The starting design is an 83-residue minibinder that is modelled lying against the strands of its target, Grifin, with its own second and third strands pairing backbone to backbone with the target's.

Target sequence: MALQFEAFCAGGLAPGWSLTVQGHADAGEDKFEINFLTDAGDIAFHVKPRFSSATVVGNAFQGGRWGQEEVSSVFPLTLGEPFEVEVSADTEHFHIYAQEQKVLQFPHRHRPLATITRVRVLSDHQLAQVELAKRGLSWGDGGY

Starting design: MRIIISQKIEGSDIPFNIILDDDDVEYVSFIFKGKVDGEDKYFSVEIYRDENGEYVADLYEIDPDDLDKPLKKLKIKNIEKER

Modelled complex:
């Protein structure tokens, strides 16, 4: 059974929001994905690290269809090792870091961010910590 | 406000640690597997707000094939507030 984390954020996302997931990449299965869902059940942002191909894929599902994939070959995750994955949002993009290394930048395809009210993490890997936060931002409008 | 929900299950090497530093979070569900005395066991923690708006966390041992029927409720002991 894949580990699953879900959070419901009634006010939705905003620039400066972040998710940090820490765990160990110790399963042989390639199941690990993060989905950000709207009130309507669309996937505003889908992130899938694929161990088999050593790539990270980003996409969105809305209007009954997947959009164009964004694919990154930056893949700092190693089976058998601890990992940290961070997803953050600013006014223009989602940003994905793994092991503190920039992996992917994904322009927002769904607005307003406030309607993105659920995040789900599906994982065969053991998760140890999940943090939801507004990041320590520069004051003003968060620089996003 | 930063809220930390954590628990290590007795007889297990599997802690969890959930940190909520976003006041708009209303509900969290986290399902995880752990080894307890060499056996795989599955757990869920559900975090929500009570009638006073305070976070409450329920911890269950669960059957991964029947998530609607928890096997037993376990006592969670650690919800910390940081200001």
């Amino acid at each position: 059974m894949a580990l699953q984390f879900e959070a419901f954020c009634a006010g939705g996302l905003a620039p400066g929001w972040s998710l940090t997931v820490q765990g160990h990449a110790d399963a042989g299965e390639d199941k690990f994905e993060i989905n950000f869902l709207t009130d309507a059940g669309d996937i505003a942002f889908h992130v899938k690290p694929r161990f088999s191909s050593a790539t990270v894929v980003g996409n969105a599902f809305q209007g009954g269809r997947w959009g164009q994939e964004e694919v990154s070959s930056v893949f700092p995750l190693t089976l058998g090792e601890p990992f940290e994955v961070e997803v953050s949002a600013d006014t223009e993009h989602f940003h994905i870091y793994a092991q503190e290394q920039k992996v992917l930048q994904f322009p927002h395809r769904h607005r307003p961010l406030a309607t993105i009210t659920r995040v789900r993490v599906l994982s065969d890997h053991q998760l140890a910590q999940v943090e939801l936060a507004k990041r320590g931002l520069s004051w003003g409008d968060g620089g996003y | 406000m930063r809220i930390i929900i954590s628990q290590k299950i007795e007889g297990s090497d599997i802690p969890f640690n959930i940190i909520l530093d976003d006041d708009d979070v209303e509900y969290v569900s986290f399902i995880f597997k752990g080894k307890v005395d060499g056996e795989d066991k599955y757990f869920s923690v559900e975090i929500y707000r009570d009638e006073n708006g305070e976070y409450v966390a329920d911890l269950y041992e669960i059957d991964p094939d029947d998530l609607d029927k928890p096997l037993k409720k376990l006592k969670i002991k650690n919800i910390e507030k940081e200001r």

On binder strand 2, N17, I19 and D21 form backbone hydrogen bonds along target A128 to K134, while L20 rests on target L132. On strand 3, binder E26, Y27, S29 and I31 pair with target F8, E6 and Q4, and binder V28 and F30 cover target F5, A7 and L127. Binder R2 adds a salt bridge to target E131.

All structures and outcomes here come from a computer model, and none has been tested in the laboratory. Each design mutates the baseline, the best binder so far, and is compared with it.

The first design carries I14→H, L20→I and I31→S, and is predicted to bind more weakly. Strand 2's I20 only grazes target L132, where leucine packed against it, and H14 loses a faint touch on target Q126. S31 keeps the backbone bond to target Q4. Poorer packing at position 20 may contribute, though mutations made together cannot be judged separately.

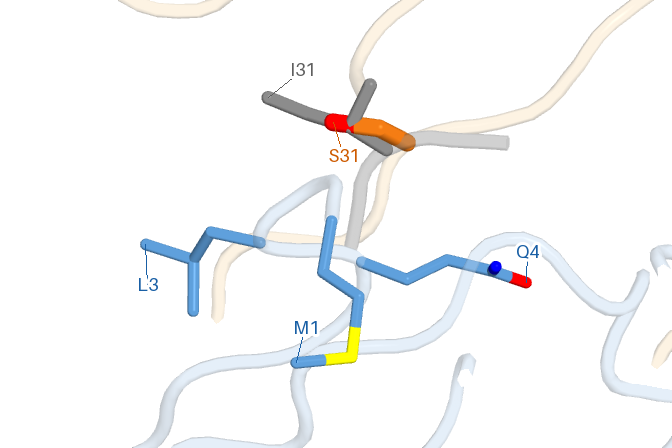
I31→S beside target M1, L3 and Q4, with the old side chain gray, the new one orange and target residues blue. These views use one predicted model apiece and draw its polar contacts as dashes; some don't hold up in repeat predictions, and the text doesn't count them.

With E26→D, V28→I and K33→R, all on strand 3, predicted affinity is about unchanged. The binder adopts a different pose: D26 lets go of target F8, I28 moves from target F5 and A7 to C9 and W17, and R33 pairs with target Q4. Backbone bonds depend little on sequence, which may let a strand settle into another alignment. The baseline stays.

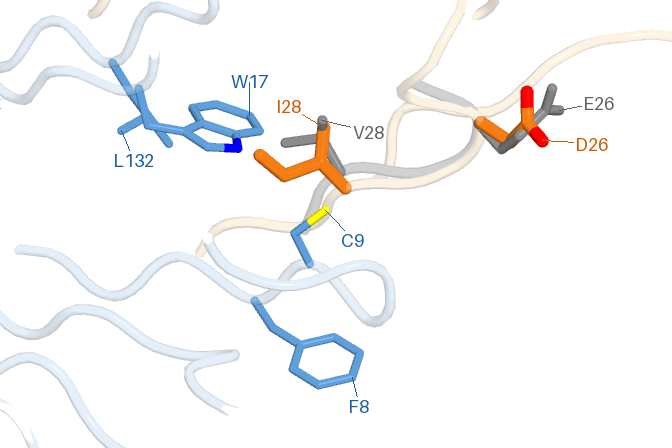
V28→I and E26→D near target F8, C9 and W17, with the old binder laid onto the new pose.

Combining E26→Y, V28→T and S29→Y is predicted to diminish binding. The pose again differs. Y29 hydrogen-bonds to target E6 and R118 and takes over the pairing with target F8, which Y26 loses. T28 leaves target F5 and A7 for C9. Threonine has valine's shape but a polar hydroxyl, probably a poorer match for this nonpolar surface.

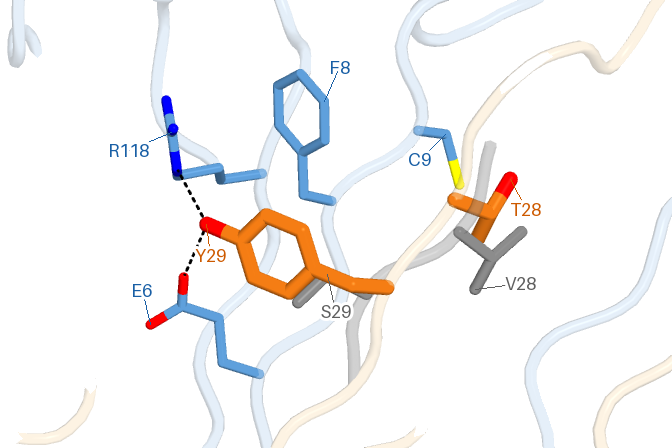
S29→Y and V28→T near target E6, F8, C9 and R118, with the old binder laid onto the new pose.

The mutations R2→Q, V25→L, E26→R and Y42→M are strongly disfavored by the calculation. The pose shifts, and none of the new residues holds a steady target contact. Neutral Q2 cannot keep the salt bridge to target E131, and R26 loses both backbone pairing and packing with target F8, suggesting that this end of strand 3 has loosened.

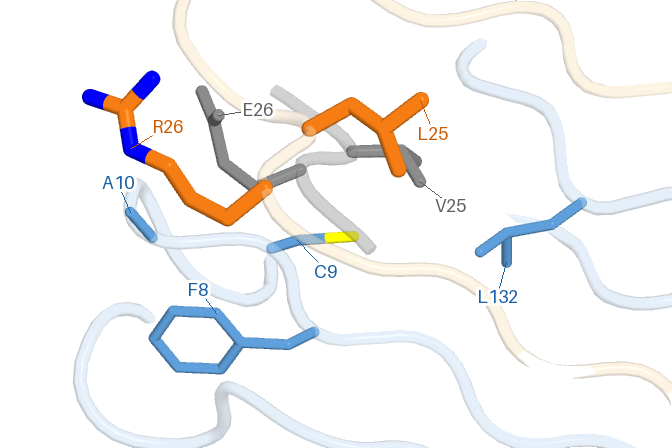
E26→R and V25→L near target F8, C9, A10 and L132.

After D24→E, V28→P and F30→K, the binder is far less likely to bind, by the model. No reliable pose emerges, so there are no new contacts to read. Chemistry suggests an explanation: proline lacks the backbone NH used in strand pairing, and lysine puts a charge where phenylalanine covered the nonpolar target F5 and L127.

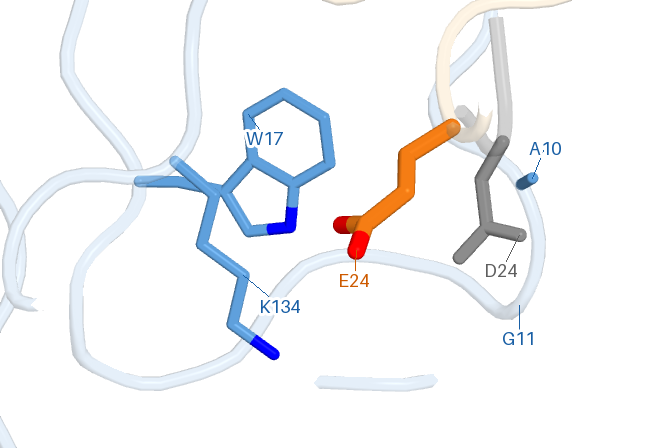
D24→E near target A10, G11, W17 and K134.

Next come D23→I, S29→R and K33→R, and predicted affinity rises. In the loop between strands 2 and 3, D23 had no steady contact, whereas I23 packs against target W17, L132 and A133, a plausible gain from covering nonpolar surface. R33 hydrogen-bonds to the backbone of target D124 and, through its own backbone, to target Q126. R29 preserves the pairing with target E6. Although binder D22 and D24 lose contacts, this becomes the baseline.

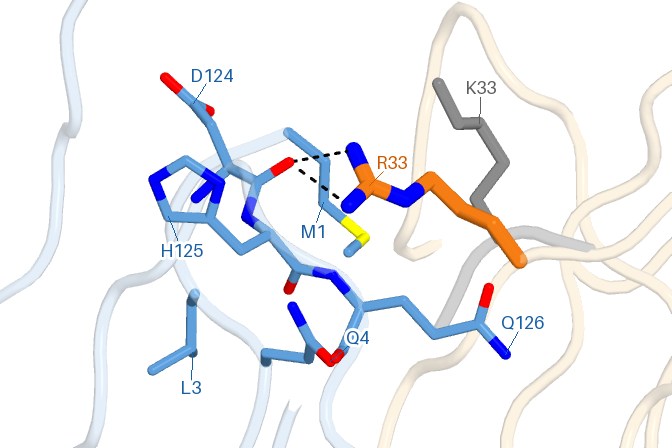
K33→R near target Q4, D124, H125 and Q126.

Adding D22→N, V28→R and F30→H gives a design predicted to bind much more weakly. Loop residue N22 gains a hydrogen bond to the backbone of target K134, but strand 3 slips. R28 leaves target F5 and A7, and H30 takes them up while losing phenylalanine's contacts with target L127 and V130. Charged and polar groups probably suit this hydrophobic patch poorly.

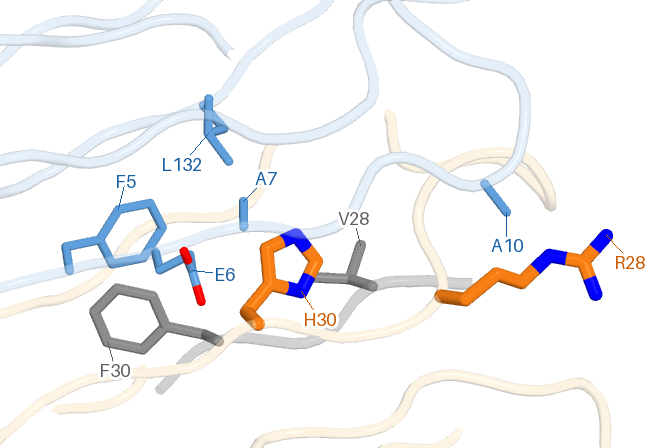
F30→H and V28→R near target F5, E6 and A7, with the old binder laid onto the new pose.

The set E10→I, F30→M and G34→Q is predicted to boost binding. Flexible, nonpolar M30 retains phenylalanine's packing on target F5, L127 and V130, though not Q4. Q34 brushes target Q126, and loop residue I10 makes no steady contact. Elsewhere, binder Y27 gains a hydrogen bond to target E6 and I23 reaches target K134. No single mutation clearly explains the gain, and all three enter the baseline.

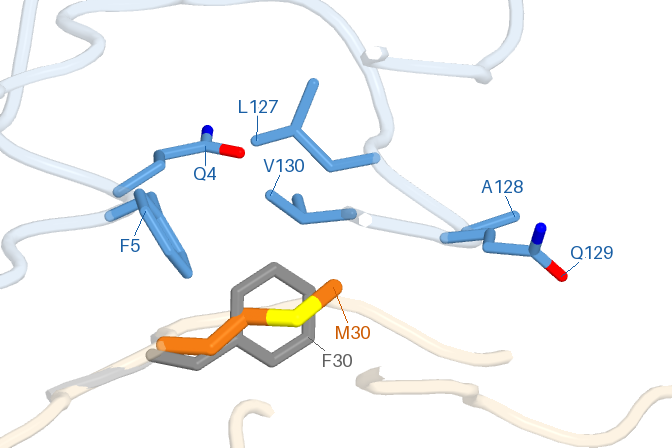
F30→M among target F5, L127 and V130.

With I23→V, E26→D and R29→Q, predicted affinity falls sharply. The smaller V23 keeps target W17 and A133 but loses L132 and K134. D26 releases target F8 and A10, and Q29 pairs with target F8 instead of E6 as the pose shifts. D26 also appeared in a design with no net change, so the trimmed loop packing or Q29 may matter here.

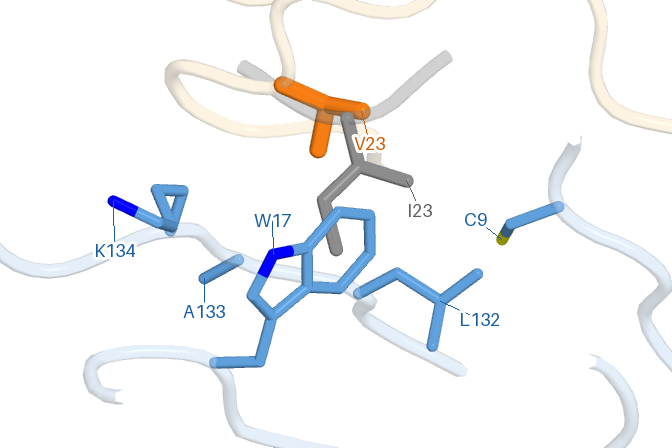
I23→V near target W17, L132, A133 and K134.

A design with I18→Y, L20→M, V25→W and R33→L is predicted to bind more weakly. Y18, like isoleucine, only skims target V130, and M20 loosens on target L132. The large loop residue W25 extends from target C9 to W17 and L132. L33 pairs with target Q4, giving up the bond to target Q126 and the salt bridge that R33 makes with target D26 in this baseline. The added packing seemingly fails to offset these losses in the shifted pose.

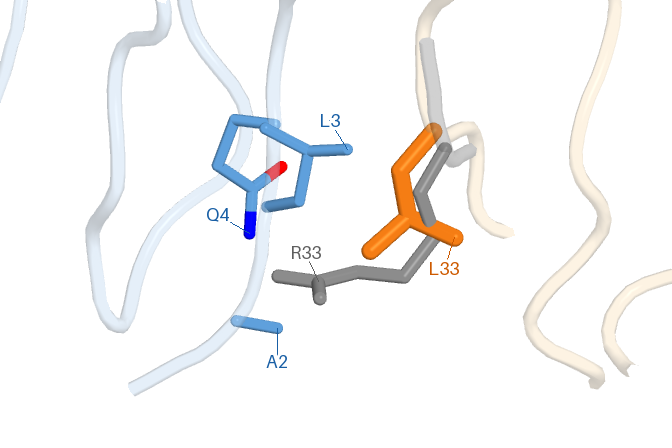
R33→L beside target A2, L3 and Q4, with the old binder laid onto the new pose.

F16→Y, E26→P and M30→Y together are disfavored by the calculation. On strand 2, Y16 turns a light touch on target A128 into packing along target L127 to V130. However, the pose shifts, P26 loses the backbone bond to target F8, and Y30 trades target L127 and V130 for A7. Like histidine there, tyrosine brings a polar group that may fit this patch poorly.

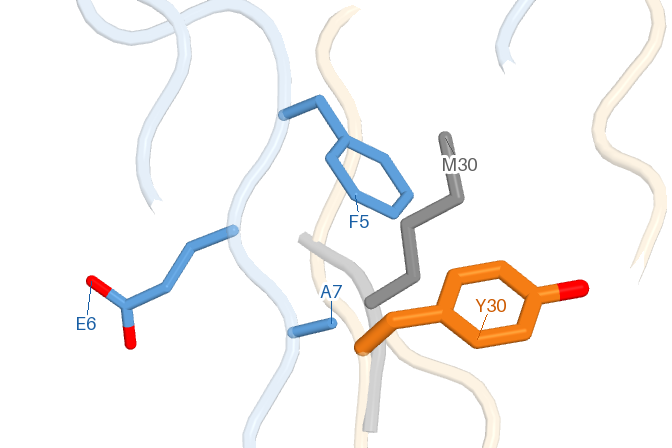
M30→Y near target F5, E6 and A7, with the old binder laid onto the new pose.

Introducing V25→L, R29→E and R33→L leaves predicted binding about the same. L25 loses target C9, and strand 3 slides so that E29 pairs with target F8 and L33 with target Q4. New contacts from binder I14 and P15 to target H24 may compensate for losing R33's salt bridge, which therefore seems dispensable in this pose. The baseline is kept.

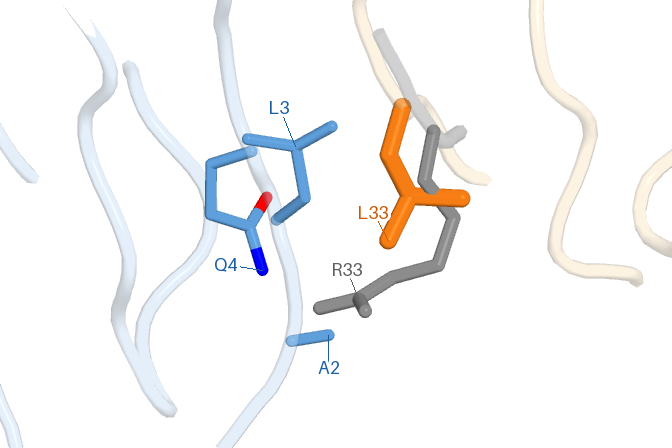
R33→L near target A2, L3 and Q4, with the old binder laid onto the new pose.

With I14→P, V25→L and V28→A, the binder is less likely to bind, by the model. P14 loses a slight contact with target Q126, L25 moves from target C9 to A7, and binder Y27 loses its hydrogen bond to target E6. A28 still meets target F5 and A7, but a lone methyl group presumably fills that space less well than valine.

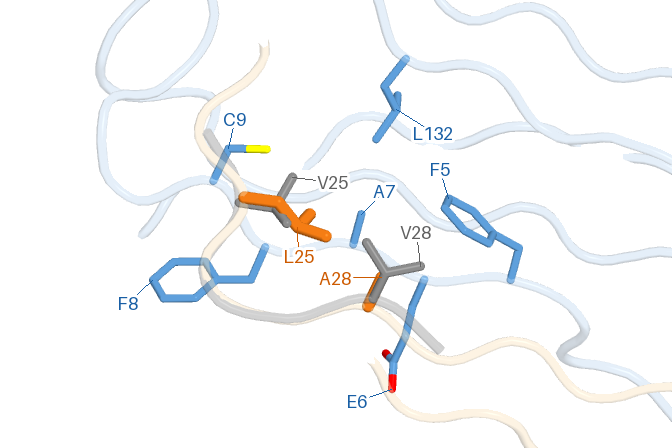
V28→A and V25→L near target F5, A7 and C9.

The combination L20→F, V28→R and L67→Y is predicted to diminish binding severely. The model cannot place this binder with confidence. R28 again brings a charge to the position that covered target F5 and A7, and phenylalanine may be too bulky beside target L132. Loop residue L67 had only grazed target A2.

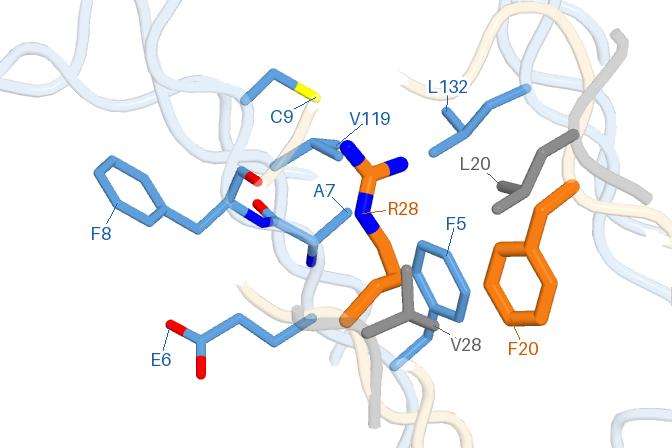
V28→R and L20→F near target F5, A7 and L132, with the variant laid onto the earlier design's pose.

For I19→V, L20→P and Y27→F, predicted affinity drops steeply. V19 loses its packing on target Q129 and its backbone bonds to target V130 and L132, and binder N17 comes unpaired too. P20, now hardly touching target L132, probably distorts strand 2. F27 keeps its backbone bond to target F8 but, lacking the hydroxyl, no longer bonds to target E6.

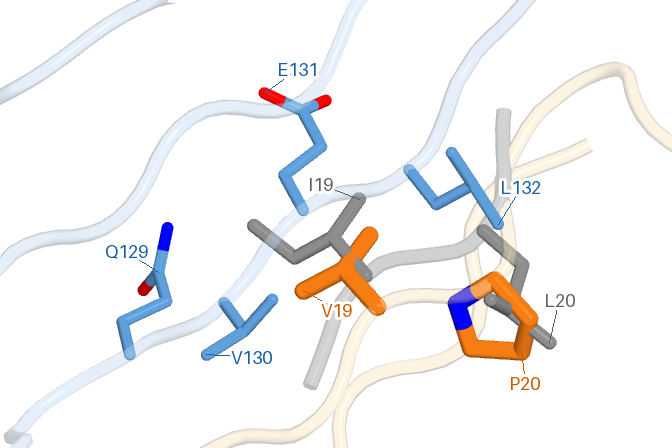
I19→V and L20→P along target Q129, V130, E131 and L132.

The design with R2→K, I5→L, N17→R and V28→I is predicted to bind more tightly. I28 stays on target F5 and A7, and its extra carbon may fill the patch better. R17 keeps the backbone bonds to target A128 and V130 and packs on target Q129, though without asparagine's hydrogen bond to it. On strand 1, K2 loses the salt bridge to target E131, and L5 makes no steady contact. Binder Y27 also releases target E6, so the contacts do not readily explain the gain. This is the new baseline.

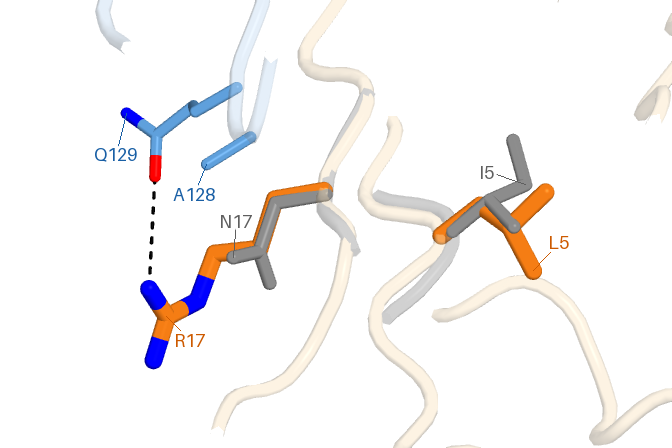
N17→R and I5→L, with target A128 and Q129.

Making F16→L, I19→V and Q34→A yields a design that is much less likely to bind, by the model. L16 packs on target A128, which phenylalanine only brushed, while A34 loses a light contact with target Q126. V19 keeps its backbone bonds this time but again loses target Q129, suggesting that isoleucine's extra reach matters. Binder I23 also loses target K134, and R33 its bond to target D124.

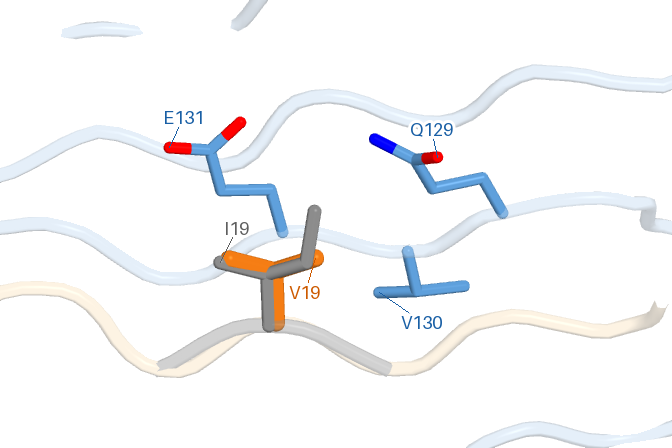
I19→V beside target Q129, V130 and E131.

R17→Y, L20→K and I28→T are predicted to weaken binding greatly. The pose shifts: Y17 packs on target E131 instead of pairing with target A128 and V130, and binder I19 loses its backbone bonds too. Neither K20 nor T28 holds a steady contact, consistent with polar groups being unwelcome against target L132, F5 and A7.

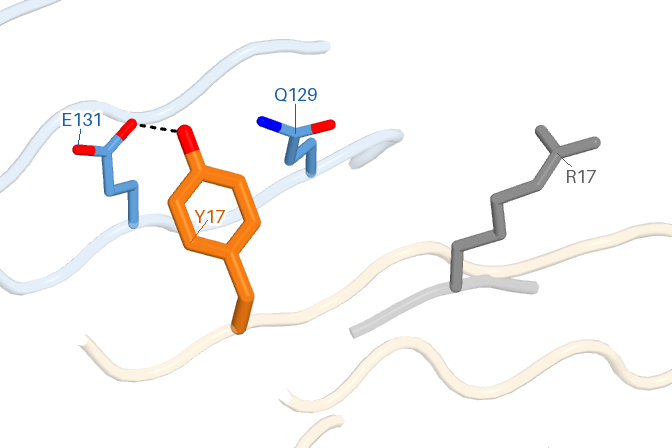
R17→Y near target Q129 and E131, with the old binder laid onto the new pose.

The best design overall carries R2→K, I5→L, E10→I, N17→R, D23→I, V28→I, S29→R, F30→M, K33→R and G34→Q. It is predicted to bind far more tightly than the start, with a confidently modelled interface.

Final design: MKIILSQKIIGSDIPFRIILDDIDVEYIRMIFRQKVDGEDKYFSVEIYRDENGEYVADLYEIDPDDLDKPLKKLKIKNIEKER

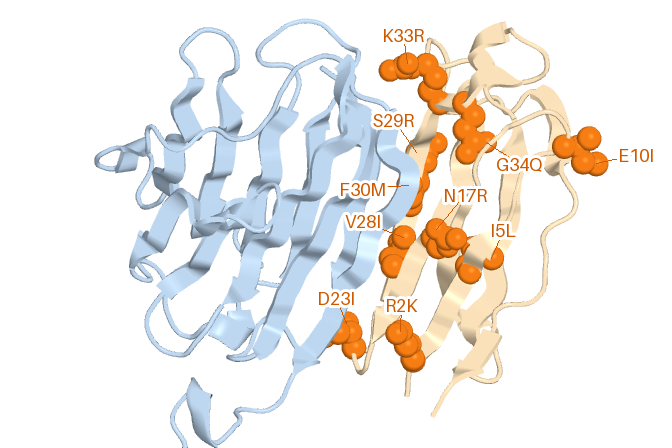
The whole final complex, with the target pale blue, the binder pale orange and side chains that differ from the start as orange spheres.

For this target, the predictions favor two well-paired binder strands: positions 17, 19 and 21 along target A128 to K134, and positions 26, 27, 29 and 31 along target F8 to Q4. They also favor nonpolar side chains of the proper size: isoleucine at 19 against target Q129 and E131, leucine at 20 on target L132, isoleucine at 23 over target W17 and L132 to K134, isoleucine or valine at 28 on target F5 and A7, and methionine or phenylalanine at 30 on target F5. At the margins, they favor keeping glutamate at 26 by target F8 and arginine at 33 near target D26, D124 and Q126, though each was replaced once without net loss.

The calculations disfavor designs with proline in the pairing strands, charged or polar groups at 20, 28 or 30, or smaller side chains at 19 or 23. Because mutations came in groups, these preferences are inferences from patterns across designs.